# Mutating an antibody Fv against a Listeria booriae RidA protein

The target was a RidA family protein from Listeria booriae, possibly a single domain of it.

Target sequence: MKKSRNPKNIHPPLANYVHQIEINNPMKVLILSGQIGMNQEQVIPNDSVEQWEIALANIKANIEAANLEVADITKMTFYVVEPIESSIRGSILDNFFAGHKPCMTYLQIKALANPALKVEIDVEIYK

Starting Fv: VH: EVQLVESGGGLVQPGGSLRLSCAASGFIFSYFGMSWVRQAPGKGPEWVANISRSGSSIHYVDSVKGRFTISRDNAKNSLYLQMNSLRAEDTAVYYCARQIFFRYFLDYWGQGTLVTVSS VL: DIQMTQSPSSLSASVGDRVTVTCRASEFIHKDLNWYQQKPGKAPKVLIYAAKFLQSGVPSRFSGSGSGTDFTLTISSLQPEDFATYYCQQDRSYPLTFGQGTKLEIK

A model of the two together, with the target as the first chain:
Amino acid sequence: MKKSRNPKNIHPPLANYVHQIEINNPMKVLILSGQIGMNQEQVIPNDSVEQWEIALANIKANIEAANLEVADITKMTFYVVEPIESSIRGSILDNFFAGHKPCMTYLQIKALANPALKVEIDVEIYK
Amino acid sequence: EVQLVESGGGLVQPGGSLRLSCAASGFIFSYFGMSWVRQAPGKGPEWVANISRSGSSIHYVDSVKGRFTISRDNAKNSLYLQMNSLRAEDTAVYYCARQIFFRYFLDYWGQGTLVTVSS
Amino acid sequence: DIQMTQSPSSLSASVGDRVTVTCRASEFIHKDLNWYQQKPGKAPKVLIYAAKFLQSGVPSRFSGSGSGTDFTLTISSLQPEDFATYYCQQDRSYPLTFGQGTKLEIK
């Protein structure tokens, strides 16, 4: 079973994430390769927000192919070349997670392997 | 506070054209994808088309492909539907609707504009 | 295209009743199912998204359940203002499609 905690003797979470998720005897582990804002036609839109939406849709498709759901996500790591506005990011993630709070790491980085990419997202699931 | 106001409906003969407009206010229009949805009298809604926030992604229901063109002008906070080669089956109330990020439910709808196609 | 079939097509119920409306998808849509309420002369209003989550401002008497192909909207204690037509809508794939609707009459 998974147990989320925010220890009270450290700073509170600064966004909609939890400090930790304890996992005892996971029955299933799913690790994704980094997901990018490329659609099935191999198009990468210039708009950063559209790349985020595609990357998250690709994550959902991967998770569902393993008979899991977004609420099973344990850890998510964001590698961001071109940040999007924080209120837009908050809205996108709130709709994607629909109340679920995984562990998160968010990094602004210099570049991704393809210079057209503005975001890449890693996902780990322990269920 | 979110308002979507459609205009441009009316009576038109089969084969004719109309251009619908939707004026948006109360939110940052350029942040959202938009849809057109129509509803024939006594029927359920039918999704017609959508357009992404930048206009780079557009989808249509098969029955309107090649006849209808969705577009947007983010500087004017406006969504458009150009309807050509109209048919009797296109008769409906046309709504513009705001599309939520990632999930494609339609969280705010206008009051609609009636399009009637008859001889 | 994914076809959405609602049942019943209409129903009558009394204030305070628990009512259920069902929606069936022609193929597996996981939880990509939304519910709308439409009152006469008005545009539809979203109630439920992702099968079970209430949209902001929707009363807690509304709930949704299901996954895969079979979905249910439940009103736990019917109120007079709940007289309306209810539509399900899938957002799994284009074209986005709605059910034919369920008309709820308060008796």

The site spanned two helical stretches, Val49 to Glu64 and Ser87 to Phe96, with Asp47, Glu69 and Ala98 in nearby loops. It mixed charged side chains with hydrophobic ones such as Ile88, Ile92 and Phe96.

Antibody residues are marked VH or VL and numbered sequentially along each chain; unmarked residues belong to the target. Each step mutated the template, the best design up to that point. All structures and outcomes were computed, with no experimental confirmation.

## Step 1: VH R53V + VL Y49W

VH Arg53 in CDR-H2 formed a salt bridge with Asp47 and lay against Val49 and Glu50, while framework VL Tyr49 grazed Ala98. The pair came out behind in the prediction and could not be placed reliably. Valine cannot make that salt bridge, though the bulkier tryptophan may also have contributed.

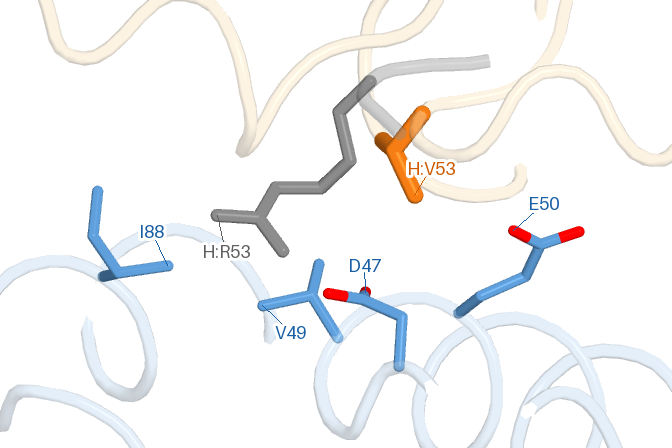
VH R53V near Asp47, Val49 and Glu50, with the old side chain gray, the new one orange and target residues blue. Dashes in these pictures mark polar contacts in a single prediction; a bond that most other predictions lack is treated as absent in the text.

## Step 2: VH S54G + VH G55K

In CDR-H2, VH Ser54 hydrogen-bonded to Glu50 through backbone and side chain, and VH Gly55 brushed the same glutamate. The variant was far inferior by the score, with an uncertain binding mode. Losing the hydroxyl, or replacing a flexible glycine, may have unsettled the loop.

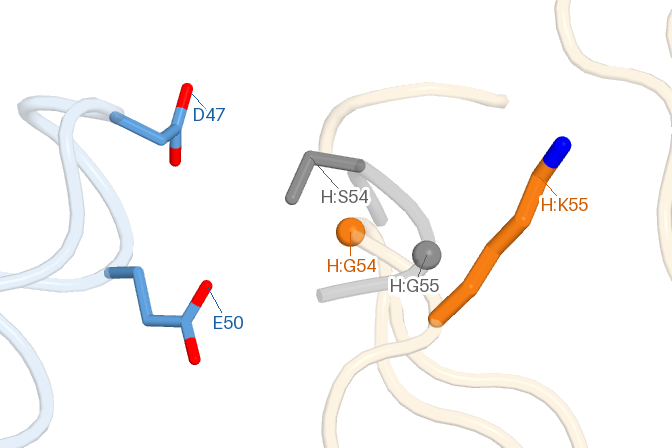
VH S54G + VH G55K beside Asp47 and Glu50.

## Step 3: VH F102I

VH Phe102 in CDR-H3 rested on Leu56, Ala57, Lys60 and Phe96, its backbone hydrogen-bonded to Glu53. Isoleucine was predicted to diminish binding. No dependable structure showed why; its particular shape may have fitted poorly.

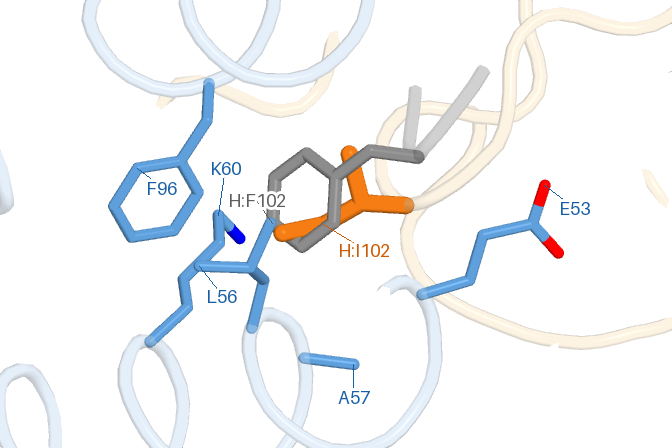
VH F102I among Glu53, Leu56, Lys60 and Phe96.

## Step 4: VH Y31M + VL D32Q

VH Tyr31 in CDR-H1 leaned on Ile88, and VL Asp32 in CDR-L1 paired with Lys60 while sitting close to the like-charged Glu64. This combination fell far behind in the prediction, leaving its placement unclear. Neutral glutamine gave up the Lys60 salt bridge, a plausible but unisolated cause.

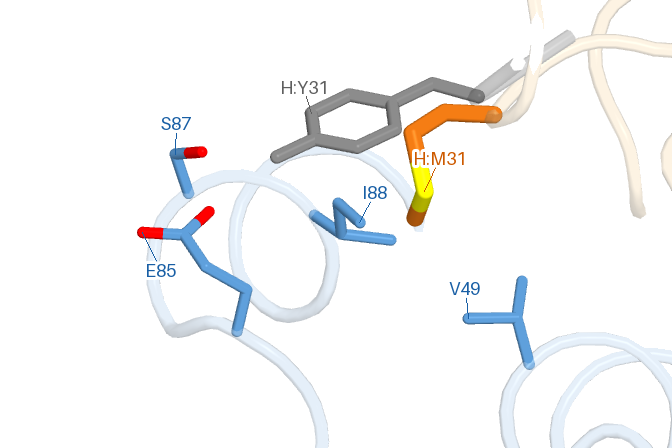
VH Y31M near Ser87 and Ile88, with the variant overlaid on the template's pose.

## Step 5: VL Y49L

This mutation addressed only VL Tyr49 and its light contact with Ala98. The result was inferior by the score. Leucine skimmed Asn95 instead, and VH Arg103 lost its hydrogen bond to the Phe96 backbone, suggesting that the tyrosine helped position CDR-H3.

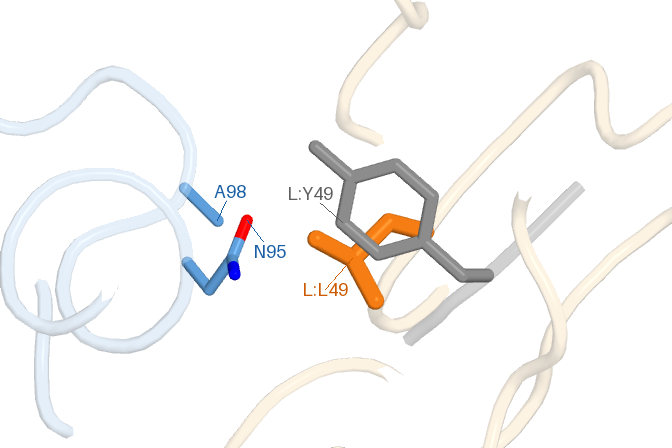
VL Y49L near Asn95 and Ala98.

## Step 6: VH S52D + VH S56N + VH I100P

VH Ser52 and VH Ser56 both hydrogen-bonded to Glu50, and VH Ile100 in CDR-H3 touched Asn95. Together the mutations were predicted to diminish binding sharply, and the model settled on no clear complex. Aspartate may have repelled Glu50, or proline distorted CDR-H3.

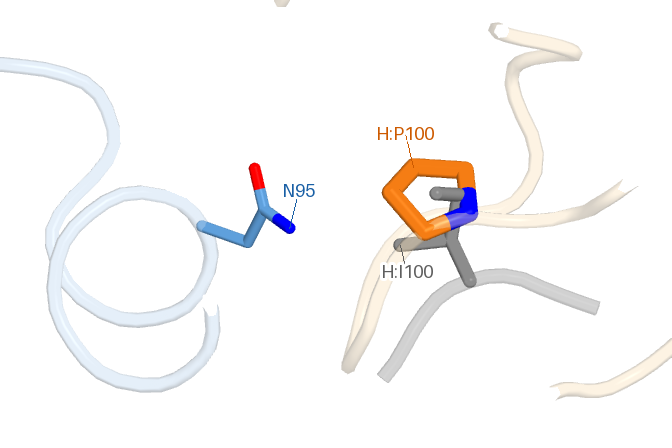
VH I100P beside Asn95.

## Step 7: VH F101L

VH Phe101 in CDR-H3 covered Ile88, Ser91 and Ile92. Leucine came out ahead in the prediction, and this design became the template. It kept Ile92 and gained a backbone hydrogen bond to Asn95, while VH Ser54 reached Asp47 and VH Arg103 no longer crowded the positive Lys60. The gain may have reflected a better-seated loop.

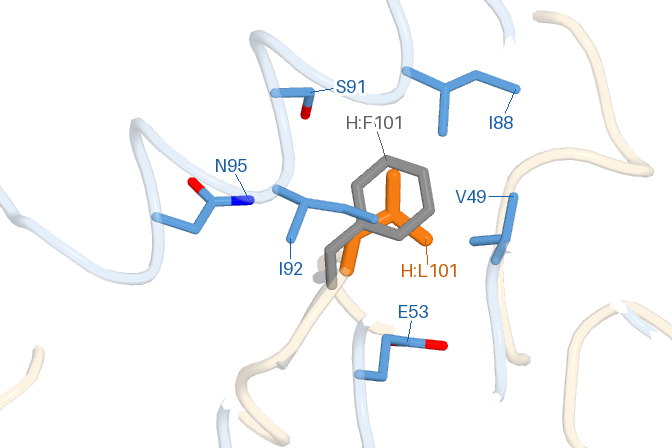
VH F101L near Ile88, Ser91, Ile92 and Asn95.

## Step 8: VH F102V + VL K31R

VH Phe102 still spanned Leu56, Ala57, Lys60 and Phe96, and VL Lys31 in CDR-L1 formed a salt bridge with Glu69. The variant was about level by the score, so the template stayed. Valine kept the backbone bond to Glu53 and settled against Ile92 and Phe96, while arginine preserved the salt bridge. A small hydrophobic side chain apparently could stand in for the ring.

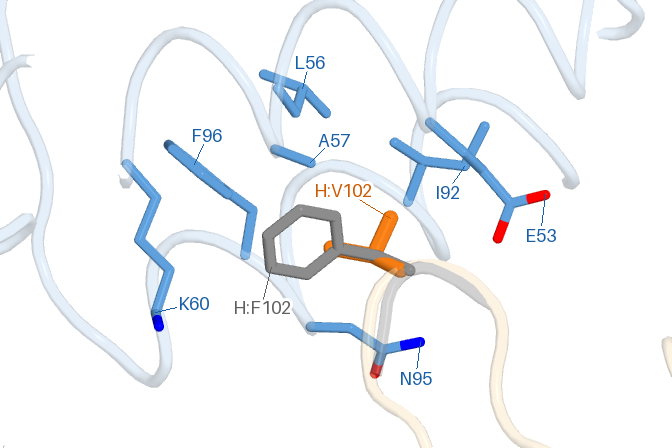
VH F102V among Glu53, Leu56, Ile92 and Phe96.

## Step 9: VH L101F + VH F102G + VL H30F

VH Leu101 contacted Ile92 and Asn95, VH Phe102 lay between Leu56 and Phe96, and VL His30 in CDR-L1 rested on Glu64. The variant was far inferior by the score. VH Phe101 regained Ile88 and Ser91 with the Asn95 bond intact, and VL Phe30 still met Glu64, but glycine only skimmed Glu53. The lost hydrophobic packing was the likeliest cost.

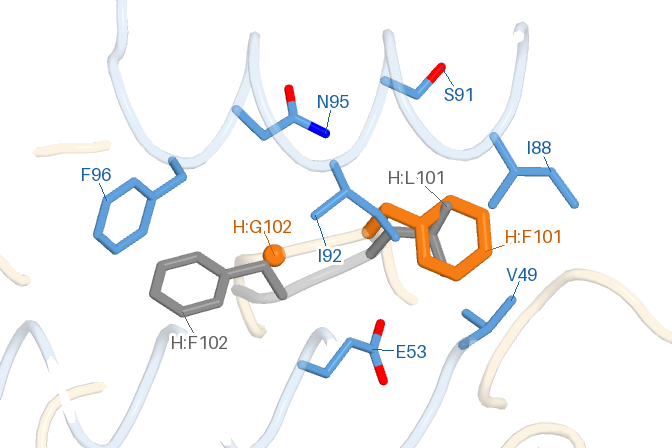
VH L101F + VH F102G near Glu53, Ile88, Ile92 and Phe96.

## Step 10: VL H30R

VL His30 lay against Glu64. Arginine there was predicted to diminish binding greatly, even though it added a salt bridge to Glu64 and a hydrogen bond to its backbone. VH Arg103 was again close to Lys60, but the contacts did not explain so large a loss.

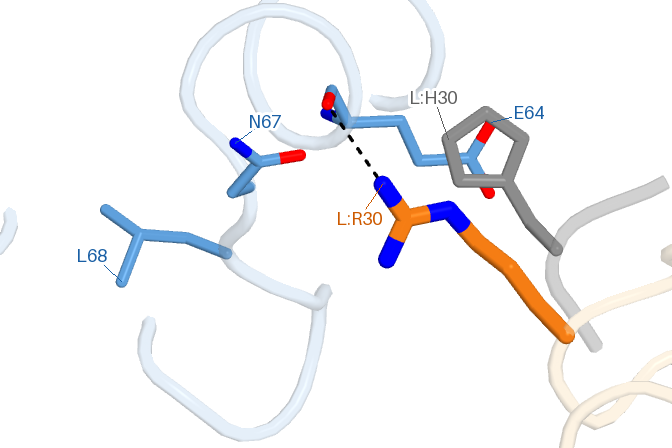
VL H30R near Glu64, Asn67 and Leu68.

## Step 11: VH G33A

VH Gly33 in CDR-H1 had no consistent contact with the target. Alanine left the prediction essentially unchanged and was not kept. Its methyl group also stayed clear of the target, which probably explained the tie.

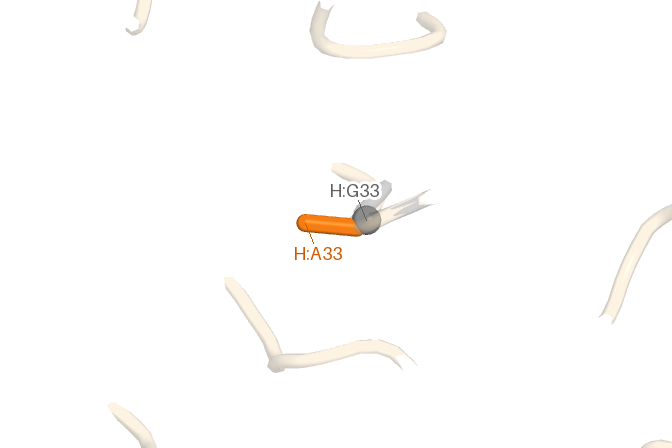
VH G33A, with no target residue close enough to draw.

## Step 12: VH S56R

VH Ser56 hydrogen-bonded to Glu50. The arginine variant came out far behind in the prediction and had no trustworthy placement. Although its charge suited this acidic patch, the long side chain probably could not reproduce serine's close-range bond.

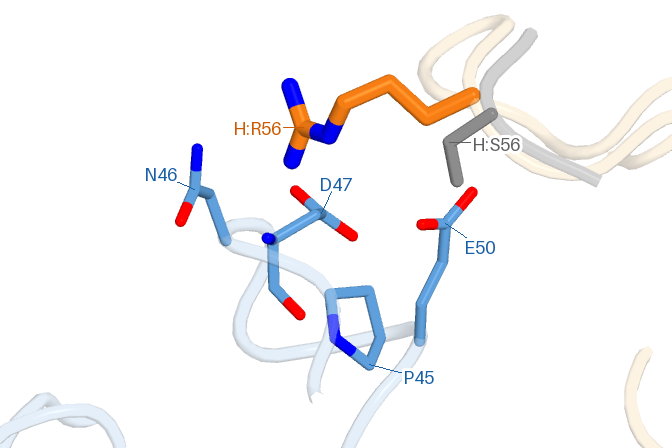
VH S56R near Asn46, Asp47 and Glu50.

## Step 13: VH I100M + VL F53A

VH Ile100 sat against Asn95, and VL Phe53 in CDR-L2 against Ala98. The pair was predicted to boost binding and became the template. Methionine only brushed Ser91 and Asn95, and alanine kept Ala98. VH Arg103 now pressed on Asn95 and VL Tyr49 on Ala98, while VH Ser54 left Asp47. Reduced crowding may have let these neighbours approach, but neither mutation was tested alone.

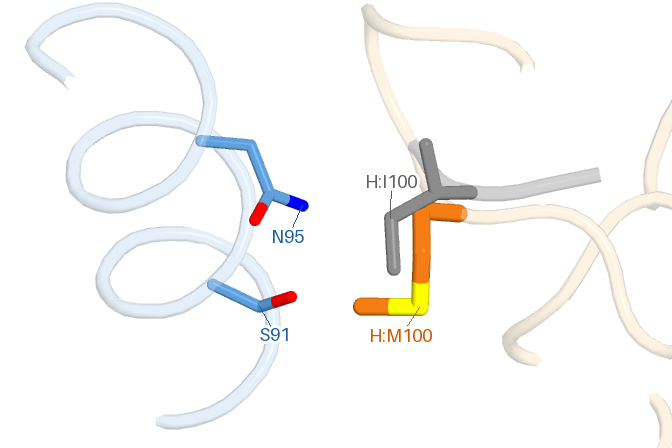
VH I100M beside Ser91 and Asn95.

## Step 14: VH L101M + VH R103W + VL R92G

VH Leu101 touched Val49, Ile92 and Asn95, and VH Arg103 hydrogen-bonded to the Asn95 and Phe96 backbones. VL Arg92 in CDR-L3 paired with Glu64, close to Lys60. The variant was far inferior by the score, with no reliable complex. Removing both arginines probably sacrificed important polar anchors.

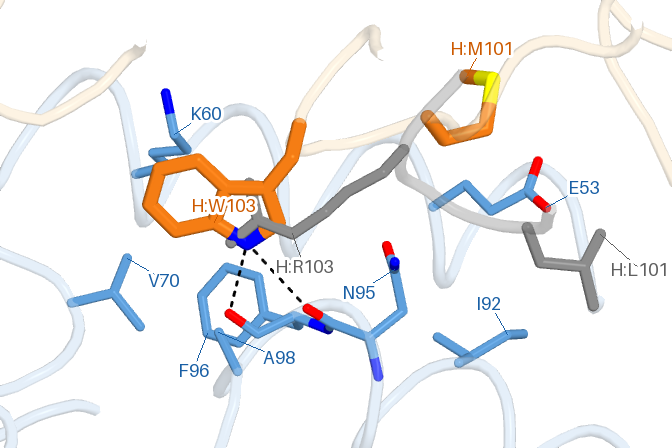
VH R103W + VH L101M near Lys60, Ile92, Asn95 and Phe96.

## Step 15: VH Y31D + VH S54T + VH L101Y

VH Tyr31 met Ile88, VH Ser54 bonded to Glu50, and VH Leu101 lay on Val49 and Ile92. The prediction was roughly a tie, and the template remained. Aspartate still touched Ile88, threonine traded Glu50 for Asp47, and tyrosine added Ile88 and Ser91 while keeping the backbone bond to Asn95. Either these positions were tolerant or gains offset losses.

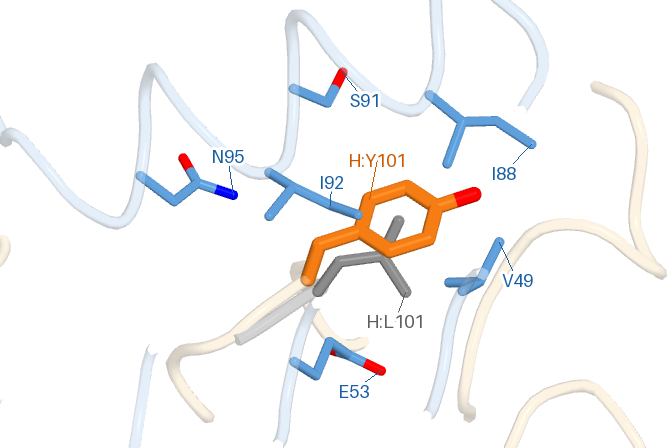
VH L101Y among Val49, Ile88, Ile92 and Asn95.

## Step 16: VH S54T + VH F102D + VL Y49F

VH Ser54 bonded to Glu50, VH Phe102 lay between Leu56 and Phe96, and VL Tyr49 rested on Ala98. These mutations were predicted to diminish binding substantially. Threonine again met Asp47, and VL Phe49 touched Asn95 and Ala98. Aspartate contacted Ile92 and bonded to the Phe96 backbone, while VH Arg103 lost its bond there and VH Leu101 lost its bond to Asn95. A charge in this hydrophobic spot probably hurt, though the missing tyrosine hydroxyl could also have mattered.

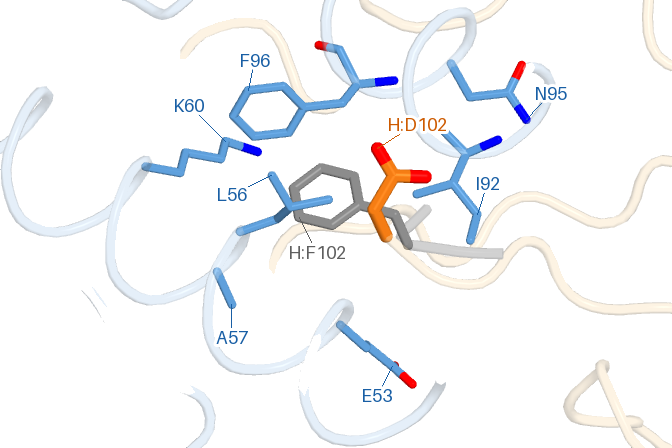
VH F102D among Glu53, Ile92, Asn95 and Phe96.

## Step 17: VH Y31H + VH S52N + VH F102V

VH Tyr31 contacted Ile88, VH Ser52 bonded to Glu50, and VH Phe102 held Glu53, Leu56, Ala57, Lys60 and Phe96. The variant was superior by the score and was carried forward. Histidine kept Ile88, asparagine only grazed Glu50, and valine nestled against Glu53, Ile92 and Phe96. VH Leu101 gained contact with Glu53, VH Phe105 with Asn95, and VL Lys31 packed against Glu69. A snugger overall fit may have helped, with no single mutation isolated as the cause.

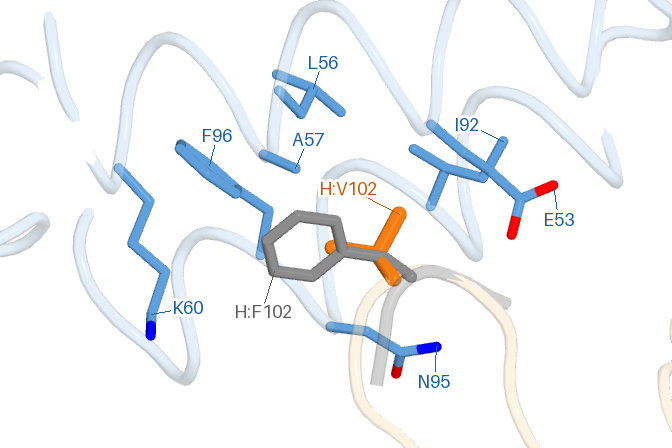
VH F102V near Glu53, Leu56, Ile92 and Phe96.

## The final design and what the target wanted

The step 17 design was the best overall. It came out far ahead of the start in the prediction, with a confidently modelled interface, and carried VH Y31H + VH S52N + VH I100M + VH F101L + VH F102V + VL F53A.

Final Fv: VH: EVQLVESGGGLVQPGGSLRLSCAASGFIFSHFGMSWVRQAPGKGPEWVANINRSGSSIHYVDSVKGRFTISRDNAKNSLYLQMNSLRAEDTAVYYCARQMLVRYFLDYWGQGTLVTVSS VL: DIQMTQSPSSLSASVGDRVTVTCRASEFIHKDLNWYQQKPGKAPKVLIYAAKALQSGVPSRFSGSGSGTDFTLTISSLQPEDFATYYCQQDRSYPLTFGQGTKLEIK

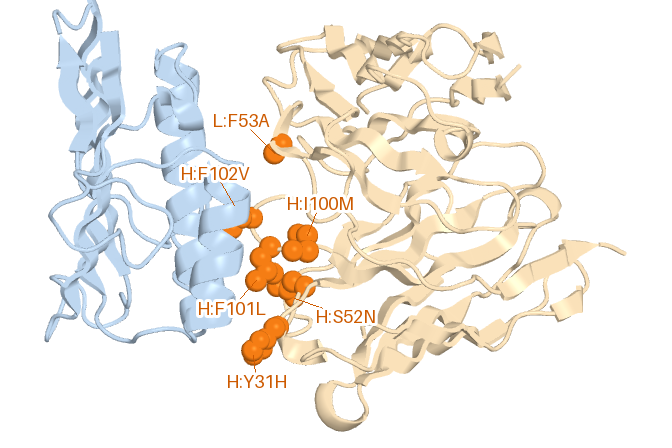
The final complex, with the target pale blue, the Fv pale orange and side chains that differ from the start as orange spheres.

The predictions favored compact hydrophobic side chains in CDR-H3, VH Leu101 and VH Val102, against Ile92 and Phe96, with VH Arg103 bonding to the Asn95 and Phe96 backbones. Around that core they favored keeping VH Ser56 for Glu50, VL His30 on Glu64 and VL Tyr49 on Ala98. The best design also retained the salt bridges from VH Arg53 to Asp47, VL Lys31 to Glu69, VL Asp32 to Lys60 and VL Arg92 to Glu64, though none was removed on its own.

The predictions disfavored isoleucine at VH 102 and leucine at VL 49, as well as combinations placing glycine or aspartate at VH 102. Above all, they argued against adding arginine merely because a glutamate was near: at both VH 56 and VL 30, it was predicted to diminish binding sharply.